The target is a helix-turn-helix transcriptional regulator from Atopobiaceae.

Target sequence: MLHAMQIIPDVARTHVCTQVEVDMRSMLKVRLFEADMSQKELAERVGVSKDTVWRWTTDEGVGSMTLRRAVEVSEVLGCDVDGQFGLFRR

Starting nanobody, numbered sequentially along its chain: QVQLQESGGGLVQAGSSLRLACAATGSSISNYSMGWYRQAPGKQRGMVAIITSGGGTMYADSVKGRFTISRDNAKNTVYLQMNSLKPEDTATYYCHALLRYRPRTRGRYIQYWGQGTQVTVSS

Folding the sequences together gives this model.
């Protein structure tokens, strides 16, 4: 009855969407620094968890920010949504 | 209002140093966050270094340990000391000034750019 976990080495590991290029860089840490605002303070003002803000500071996570959230964050920080003073770069 | 003029660019060999200056006129920069950005042909303009009105600094990873931003509010000037220059540092360097208004619920800002100064690092 006891079933060992079977690890399917190559398929499980290489299954991912590694063929899709995601070339987005988070600029949120830079915008926070310019505004002299902590990740905690941003989280409070926008109404999300600190973990959510932290995720938005990473290149892997910035793309999870919805358009509505990007507008709210840019308004709080006094920056643009995109472009050279935006929340991310492509 | 604020006008920014960069100077100090030029053509140098790899391993050399340069010091850029950004002279501001029109208003004091003491309350501004100041920064240096750079753009090489075919690339987006990227942050190099930022210095806040309180003196805090931030650097791009590619320049940490080699570049130093500083400000002299009495001279209304910001500097970028660039050491151990590499060909990859070749770009037009722009000075940036940012003043934020912080109303209770929203930030607002005023920003200015310089015209840029060319830095070319040959191997």
């Amino acid at each position: 009855m006891l079933h060992a976990m079977q690890i399917i080495p190559d398929v499980a590991r290489t299954h991912v969407c590694t063929q899709v290029e995601v070339d987005m860089r988070s600029m949120l840490k830079v915008r926070l620094f310019e505004a002299d605002m902590s990740q905690k303070e941003l989280a409070e003002r926008v109404g999300v968890s600190k973990d959510t803000v932290w995720r938005w500071t990473t290149d892997e996570g910035v793309g999870s920010m919805t358009l509505r959230r990007a507008v709210e964050v840019s308004e709080v920080l006094g920056c643009d949504v995109d472009g050279q003073f935006g929340l991310f770069r492509r | 209002q604020v006008q920014l003029q960069e100077s100090g660019g030029g053509l140098v060999q790899a391993g050399s140093s340069l010091r850029l200056a950004c002279a501001a006129t029109g208003s004091s920069i003491s309350n501004y966050s100041m920064g240096w950005y750079r753009q090489a042909p075919g690339k987006q303009r990227g942050m190099v270094a930022i210095i806040t009105s309180g003196g805090g600094t931030m650097y791009a990873d590619s320049v940490k340990g080699r570049f130093t931003i500083s400000r002299d509010n009495a001279k209304n000037t910001v500097y970028l000391q660039m050491n151990s220059l590499k060909p990859e540092d070749t770009a037009t360097y722009y000075c940036h000034a940012l003043l934020r208004y912080r109303p209770r619920t929203r930030g607002r800002y005023i920003q200015y750019w310089g015209q840029g100064t060319q830095v070319t690092v040959s191997s």

All structures and binding effects described here were predicted by computation, and none was measured.

The first trial made G56I+R106Y in the nanobody, where G56 in CDR2 grazed the target's F33 and R106 in CDR3 grazed its E75. Predicted binding was weaker. The variant had no reliable placement on the target, and the faint original contacts did not reveal which substitution was responsible.

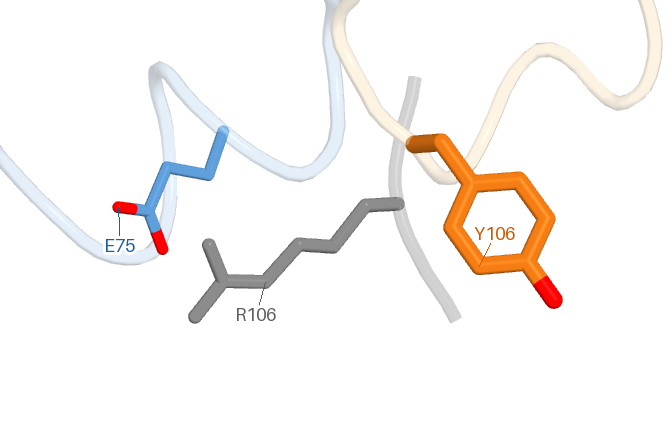
R106Y is shown beside the target's E75, with the old side chain in gray, the new one in orange and target residues in blue. Throughout, dashed lines are the polar contacts of just the one model drawn; a bond that most other predictions lack is treated as absent in the text.

T105L+R106K changed CDR3 neighbors that lightly touched the target's V76 and E75, respectively. Predicted affinity was essentially unchanged. Neither new side chain held a steady contact, and a backbone hydrogen bond between the nanobody's G107 and the target's E75 disappeared, suggesting that this stretch contributed little. The starting design was kept.

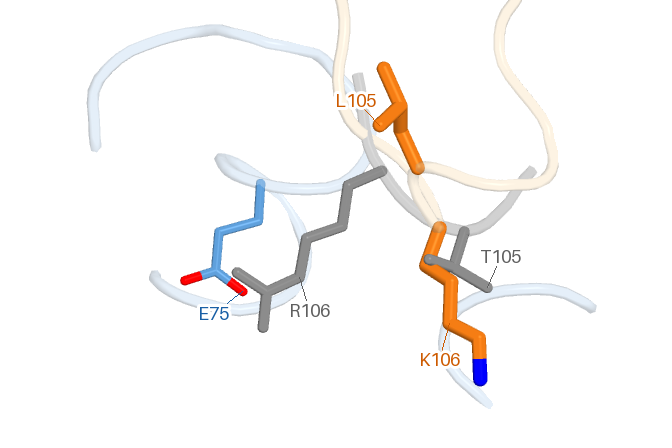
R106K and T105L are shown with the target's E75.

Q111H replaced a CDR3 glutamine that lay against the target's F85. The variant was predicted to bind more tightly and became the best design so far. H111 also lay against F85, and its flat ring may suit an aromatic partner better than a flexible amide does. Nearby, the nanobody's Y109 gave up its contacts with the target's C79 and D80 and settled against L77, while the G107 bond to E75 was lost.

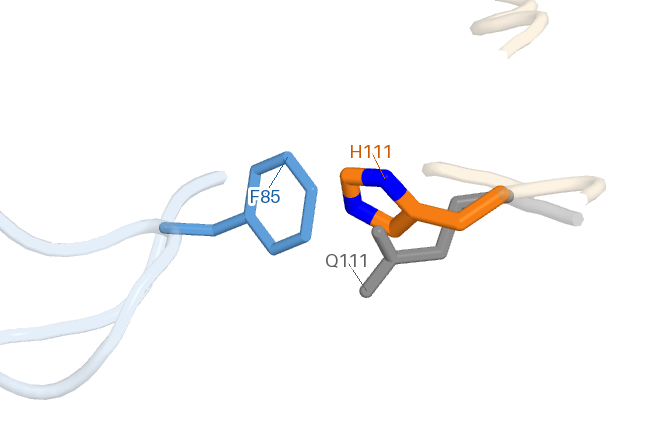
Q111H is shown with the target's F85.

Next came G56A+T57F, at two CDR2 positions on the fringe of the target's F33. Predicted affinity decreased sharply. No dependable complex emerged. The loop may have needed glycine's backbone freedom or lacked room for phenylalanine, but the effects could not be separated.

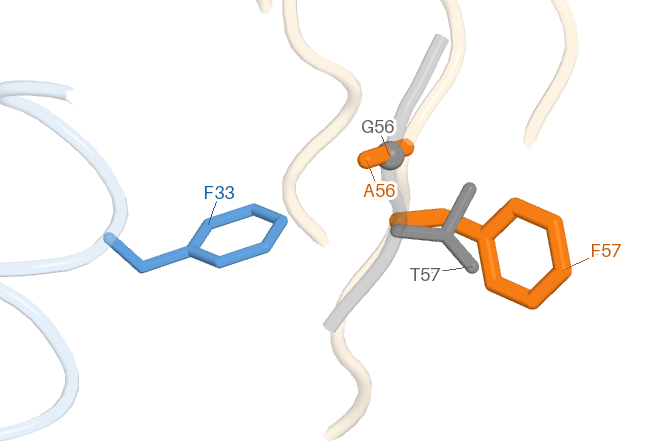
G56A and T57F are shown with the target's F33.

In M58D+R102F, the CDR2 methionine had rested on the target's V30 and F33, and the CDR3 arginine had sat near a like charge, the target's R45. The pair was computed to be strongly unfavorable, and the binding geometry became uncertain. Any relief of repulsion was probably outweighed by placing a carboxylate, which is costly to strip of water, on a hydrophobic patch.

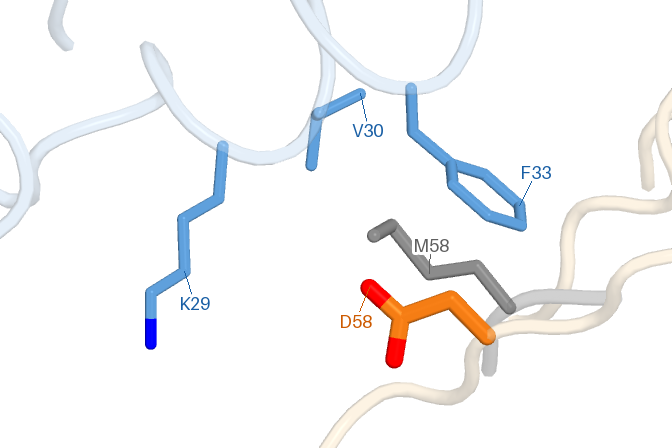
M58D is shown with the target's K29, V30 and F33.

M58D+R100S combined the same replacement of the methionine on V30 and F33 with a change to a CDR3 arginine that leaned on the target's A35. Predicted binding was much weaker, again without a well-defined complex. Aspartate at 58, shared with the preceding trial, was the simpler explanation, leaving the effect of serine at 100 unknown.

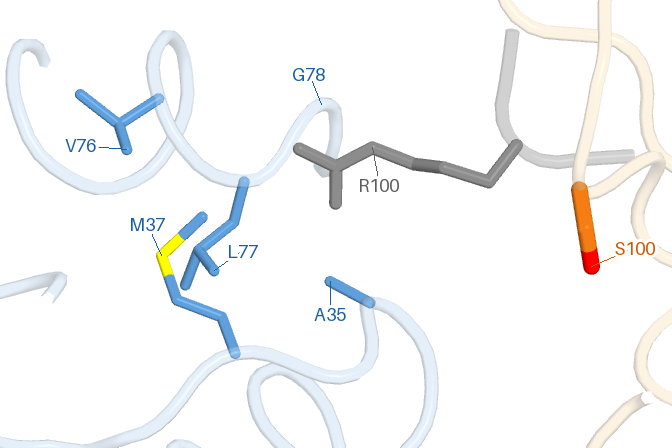
R100S is shown with the target's A35, M37, V76, L77 and G78, with the variant laid onto the earlier design's pose.

M58Y+R106I put an aromatic ring in place of the methionine on the target's V30 and F33, and removed an arginine that skimmed its E72, E75 and V76. This variant was predicted to bind more weakly and could not be placed with confidence. A rigid tyrosine may follow the patch less well than a flexible methionine, though isoleucine at 106 could also have contributed.

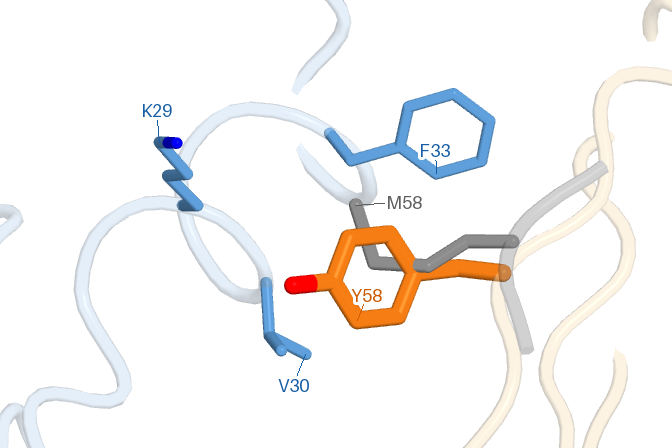
M58Y is shown with the target's K29, V30 and F33.

T57R+M58T altered both the threonine at the edge of the target's F33 and the methionine covering V30 and F33. Predicted affinity decreased greatly, and no clear binding mode remained. Threonine is probably too short and polar to cover the patch. Every replacement of M58 had now fared poorly, which pointed to a need for methionine, although each came with a second substitution.

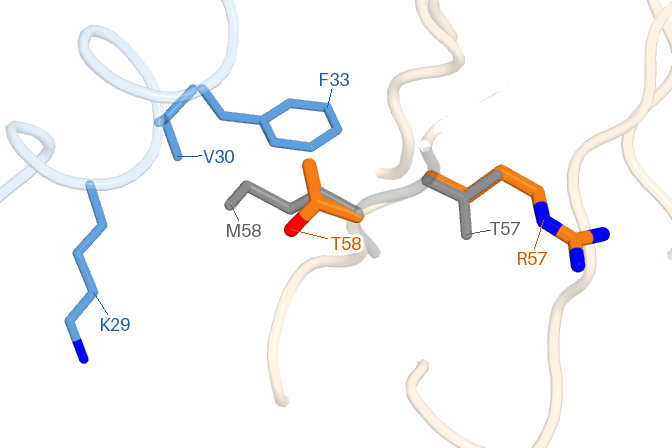
M58T and T57R are shown with the target's K29, V30 and F33.

L98Q+Y101W changed two CDR3 residues: the leucine lay against the target's E34, and the tyrosine had no lasting contact. The pair was computed to be favorable and was carried forward with H111. Q98 formed a hydrogen bond to E34, whose bond to the framework's Y37 was lost, and the nanobody's Y109 left L77 to bond with the E34 backbone. An amide plausibly suits a carboxylate better than leucine does. W101 made no steady contact, but a contribution from it could not be excluded.

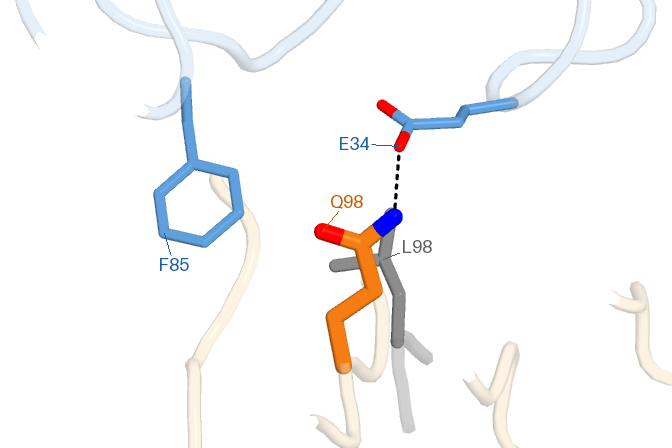
L98Q is shown with the target's E34 and F85.

Q98L+Y109P removed the nanobody side chains that bonded to the target's E34 and to its backbone, respectively. Predicted binding was weaker than for the best design so far. The nanobody shifted, with L98 against E34 and P109 against the target's G78, while its S33 bonded to the E34 backbone and its Y37 to E34. These bonds apparently did not make up for those lost, or for the constraint proline imposes on a loop.

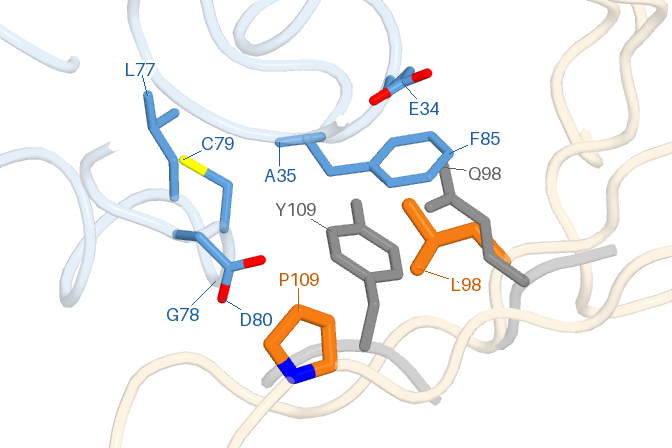
Y109P and Q98L are shown with the target's E34, A35, L77, G78, C79, D80 and F85.

T52S+Q98F trimmed a CDR2 threonine that pressed on the target's F33 and replaced the glutamine bonded to its E34. The combination was computed to be highly unfavorable. No convincing complex was found. Serine offers F33 less nonpolar surface, and phenylalanine brings bulk but no conventional hydrogen bond to E34, so either could have been costly.

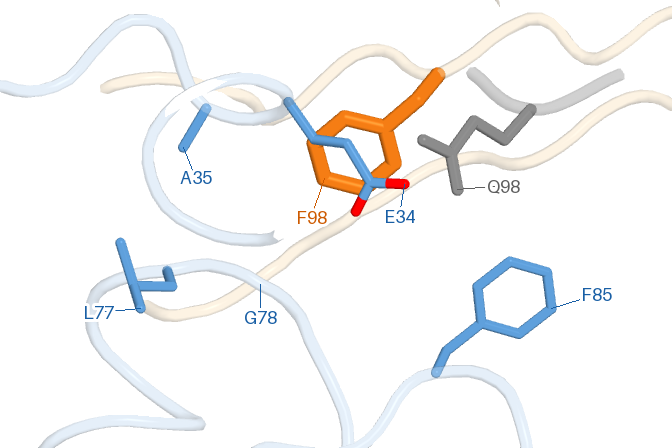
Q98F is shown with the target's E34, A35, L77, G78 and F85.

Q98A+R108E involved the glutamine bonded to the target's E34 and a CDR3 arginine that formed a salt bridge with its D80 and a hydrogen bond to its C79 backbone. Predicted affinity decreased. A98 had no stable contact and E108 only brushed G78, although the nanobody's S33 and Y37 picked up bonds to E34. Losing the amide and reversing a charge near an aspartate were both plausible causes.

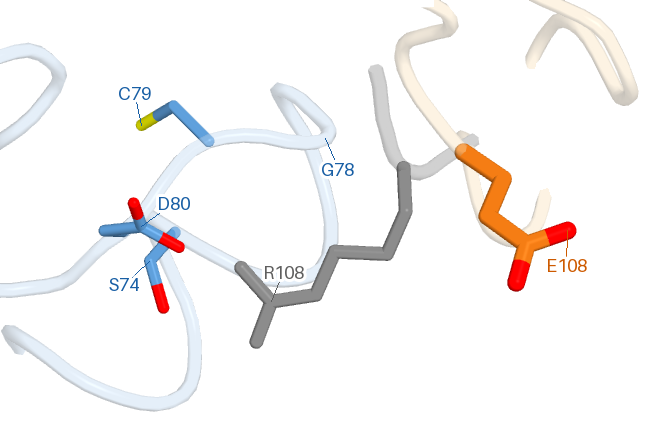
R108E is shown with the target's S74, G78, C79 and D80.

With G56F+Y109G, a ring was added at the glycine bordering the target's F33, and the tyrosine bonded to its E34 backbone was removed. The variant was predicted to bind far more weakly. Its position on the target was unresolved. Crowding in CDR2, the missing bond and a looser CDR3 could each have played a part.

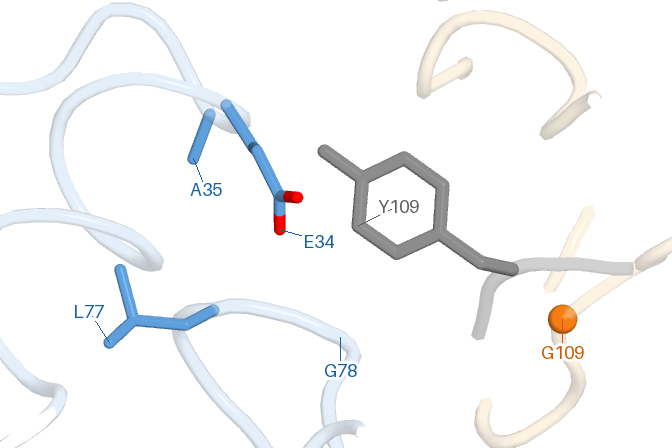
Y109G is shown with the target's E34, A35, L77 and G78, with the variant laid onto the earlier design's pose.

Q98M+R106Y exchanged the glutamine bonded to the target's E34 and an arginine in marginal contact with its E75. Predicted binding was weaker. M98 rested on E34, and Y106 found no steady partner. The nanobody's Y37 regained its bond to E34, but Y109 lost its bond to that residue's backbone. Methionine is close to glutamine in size, so this result, with the other replacements at 98, suggested that polarity mattered.

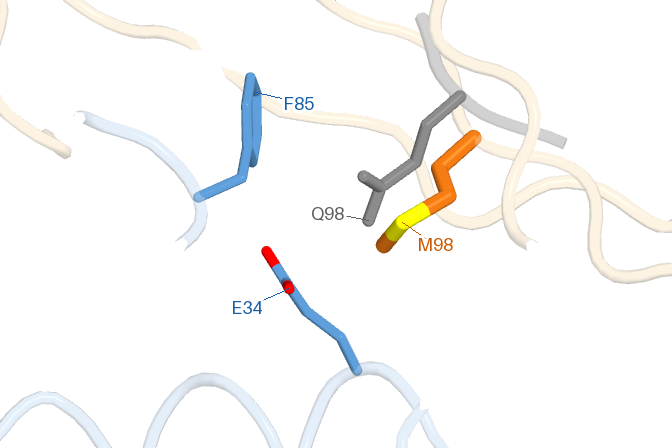
Q98M is shown with the target's E34 and F85.

In CDR2, I50F+G56P changed an isoleucine lying on the target's F33 and E34 and the glycine at the margin of F33. The pair was computed to be unfavorable. F50 kept both contacts and P56 settled against F33, but the nanobody's Q98 lost its bond to E34. The larger ring at 50 may have disturbed that bond, or proline may have strained the loop.

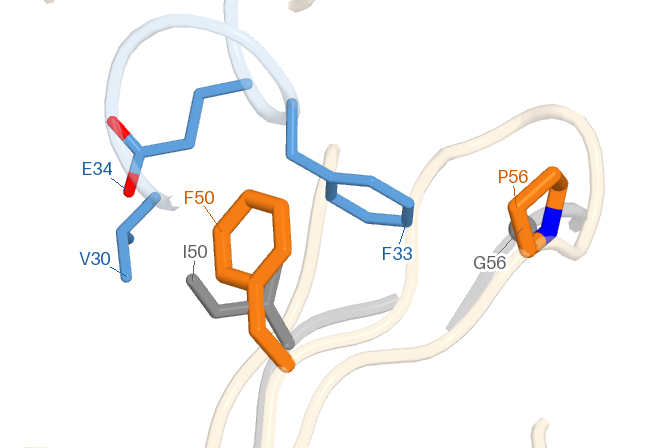
I50F and G56P are shown with the target's V30, F33 and E34.

R100A+P103Y replaced a CDR3 arginine that donated hydrogen bonds to the target's backbone at V76 and L77, and a proline with no persistent contact. Predicted affinity increased greatly, making this the best design so far. The nanobody adopted a shifted pose, with A100 against the target's D36 and Y103 making no steady contact. Its S33 lay against E34 and bonded to that residue's backbone, and Y37 bonded to E34 again. The Q98 and Y109 bonds to E34 were lost, as was the contact of the nanobody's H96 with the target's F85. Removing a long side chain and a rigid proline may have let CDR3 seat differently, but neither substitution was tested alone.

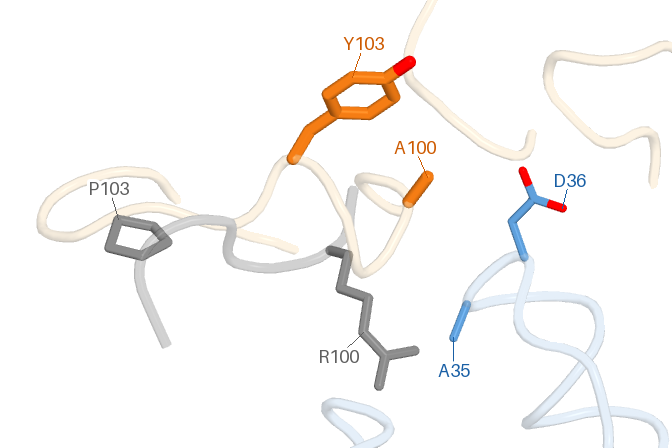
R100A and P103Y are shown with the target's A35 and D36, with the old binder laid onto the new pose.

N31D+Y109K changed a CDR1 asparagine and the CDR3 tyrosine, neither of which held a steady contact in this pose. Predicted binding stayed about the same, and the pair was not kept. The new side chains also made no lasting contact, so their charges probably remained in water.

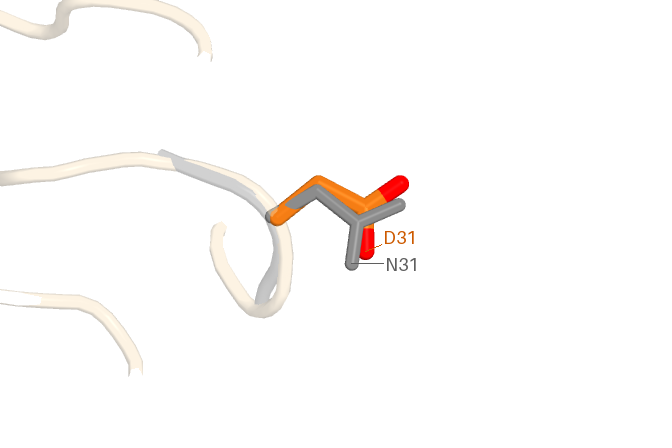
N31D is shown, with no target residue close enough to be drawn.

S33R+R104V acted on a CDR1 serine that lay against the target's E34 and bonded to the backbone of F33 and E34, and on a CDR3 arginine bonded to its V76 backbone. Predicted binding was much weaker, and no trustworthy pose remained. Arginine was probably too large for the serine's close approach, despite the acidic neighbor, and valine's side chain cannot donate a hydrogen bond.

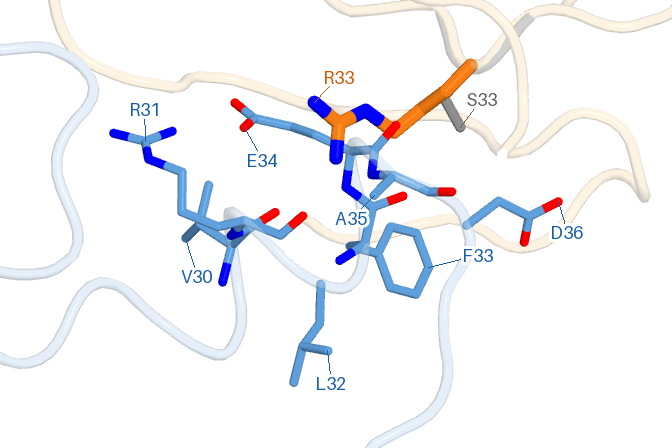
S33R is shown with the target's V30 through D36, with the variant laid onto the earlier design's pose.

Y109K was then made alone, at the tyrosine that lacked a steady target contact. The substitution was computed to be roughly neutral and was not kept. Lysine found no partner either, which suggested that this position mattered little after the pose shifted, and that N31D had also been close to neutral.

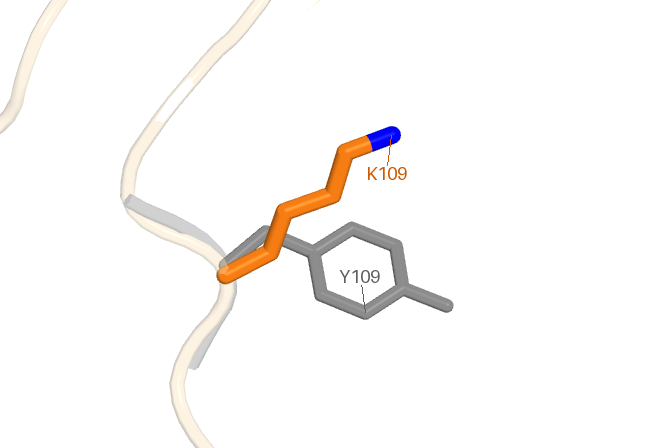
Y109K is shown, with no target residue close enough to be drawn.

The best design overall carried L98Q+R100A+Y101W+P103Y+Q111H. It had a confidently modelled interface and was predicted to bind far more tightly than the starting nanobody.

Final sequence: QVQLQESGGGLVQAGSSLRLACAATGSSISNYSMGWYRQAPGKQRGMVAIITSGGGTMYADSVKGRFTISRDNAKNTVYLQMNSLKPEDTATYYCHAQLAWRYRTRGRYIHYWGQGTQVTVSS

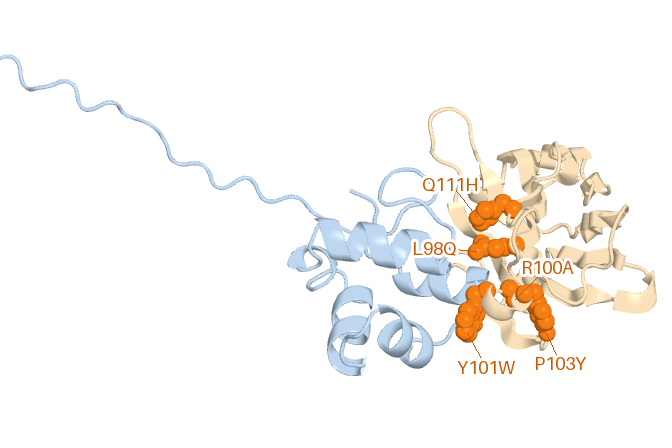
The whole final complex is shown with the target in pale blue, the binder in pale orange and the side chains that differ from the start as orange spheres.

On this target, the predictions favored nonpolar cover for the helical patch at V30 and F33, supplied by the nanobody's M47, I50, T52 and M58. Around the target's E34 they favored a small serine at nanobody position 33 to reach the backbone, Y37 to bond to the carboxylate, and glutamine at 98, which finally lay against E34 and bonded to the target's L77 backbone.

In the favored pose, the target's D36 met a small alanine at nanobody position 100, a hydrogen bond from S53 and a salt bridge from R102. The large W101 rested on the target's M37, E41 and R45 and bonded to its backbone at A35 and D36. The nanobody's R104 and H111 bonded to the target's backbone at V76 and G78, while framework residues Q44, R45 and W113 engaged the target's Q84, F85 and R89. Most of these contacts were not tested individually.

The predictions argued against charged, short polar or aromatic replacements at nanobody position 58, nonpolar residues at 98, bulk at 33 and replacing the glycine at 56, although all of this evidence came from paired substitutions. Positions 31 and 109 tolerated a charge in the final pose, with no predicted gain.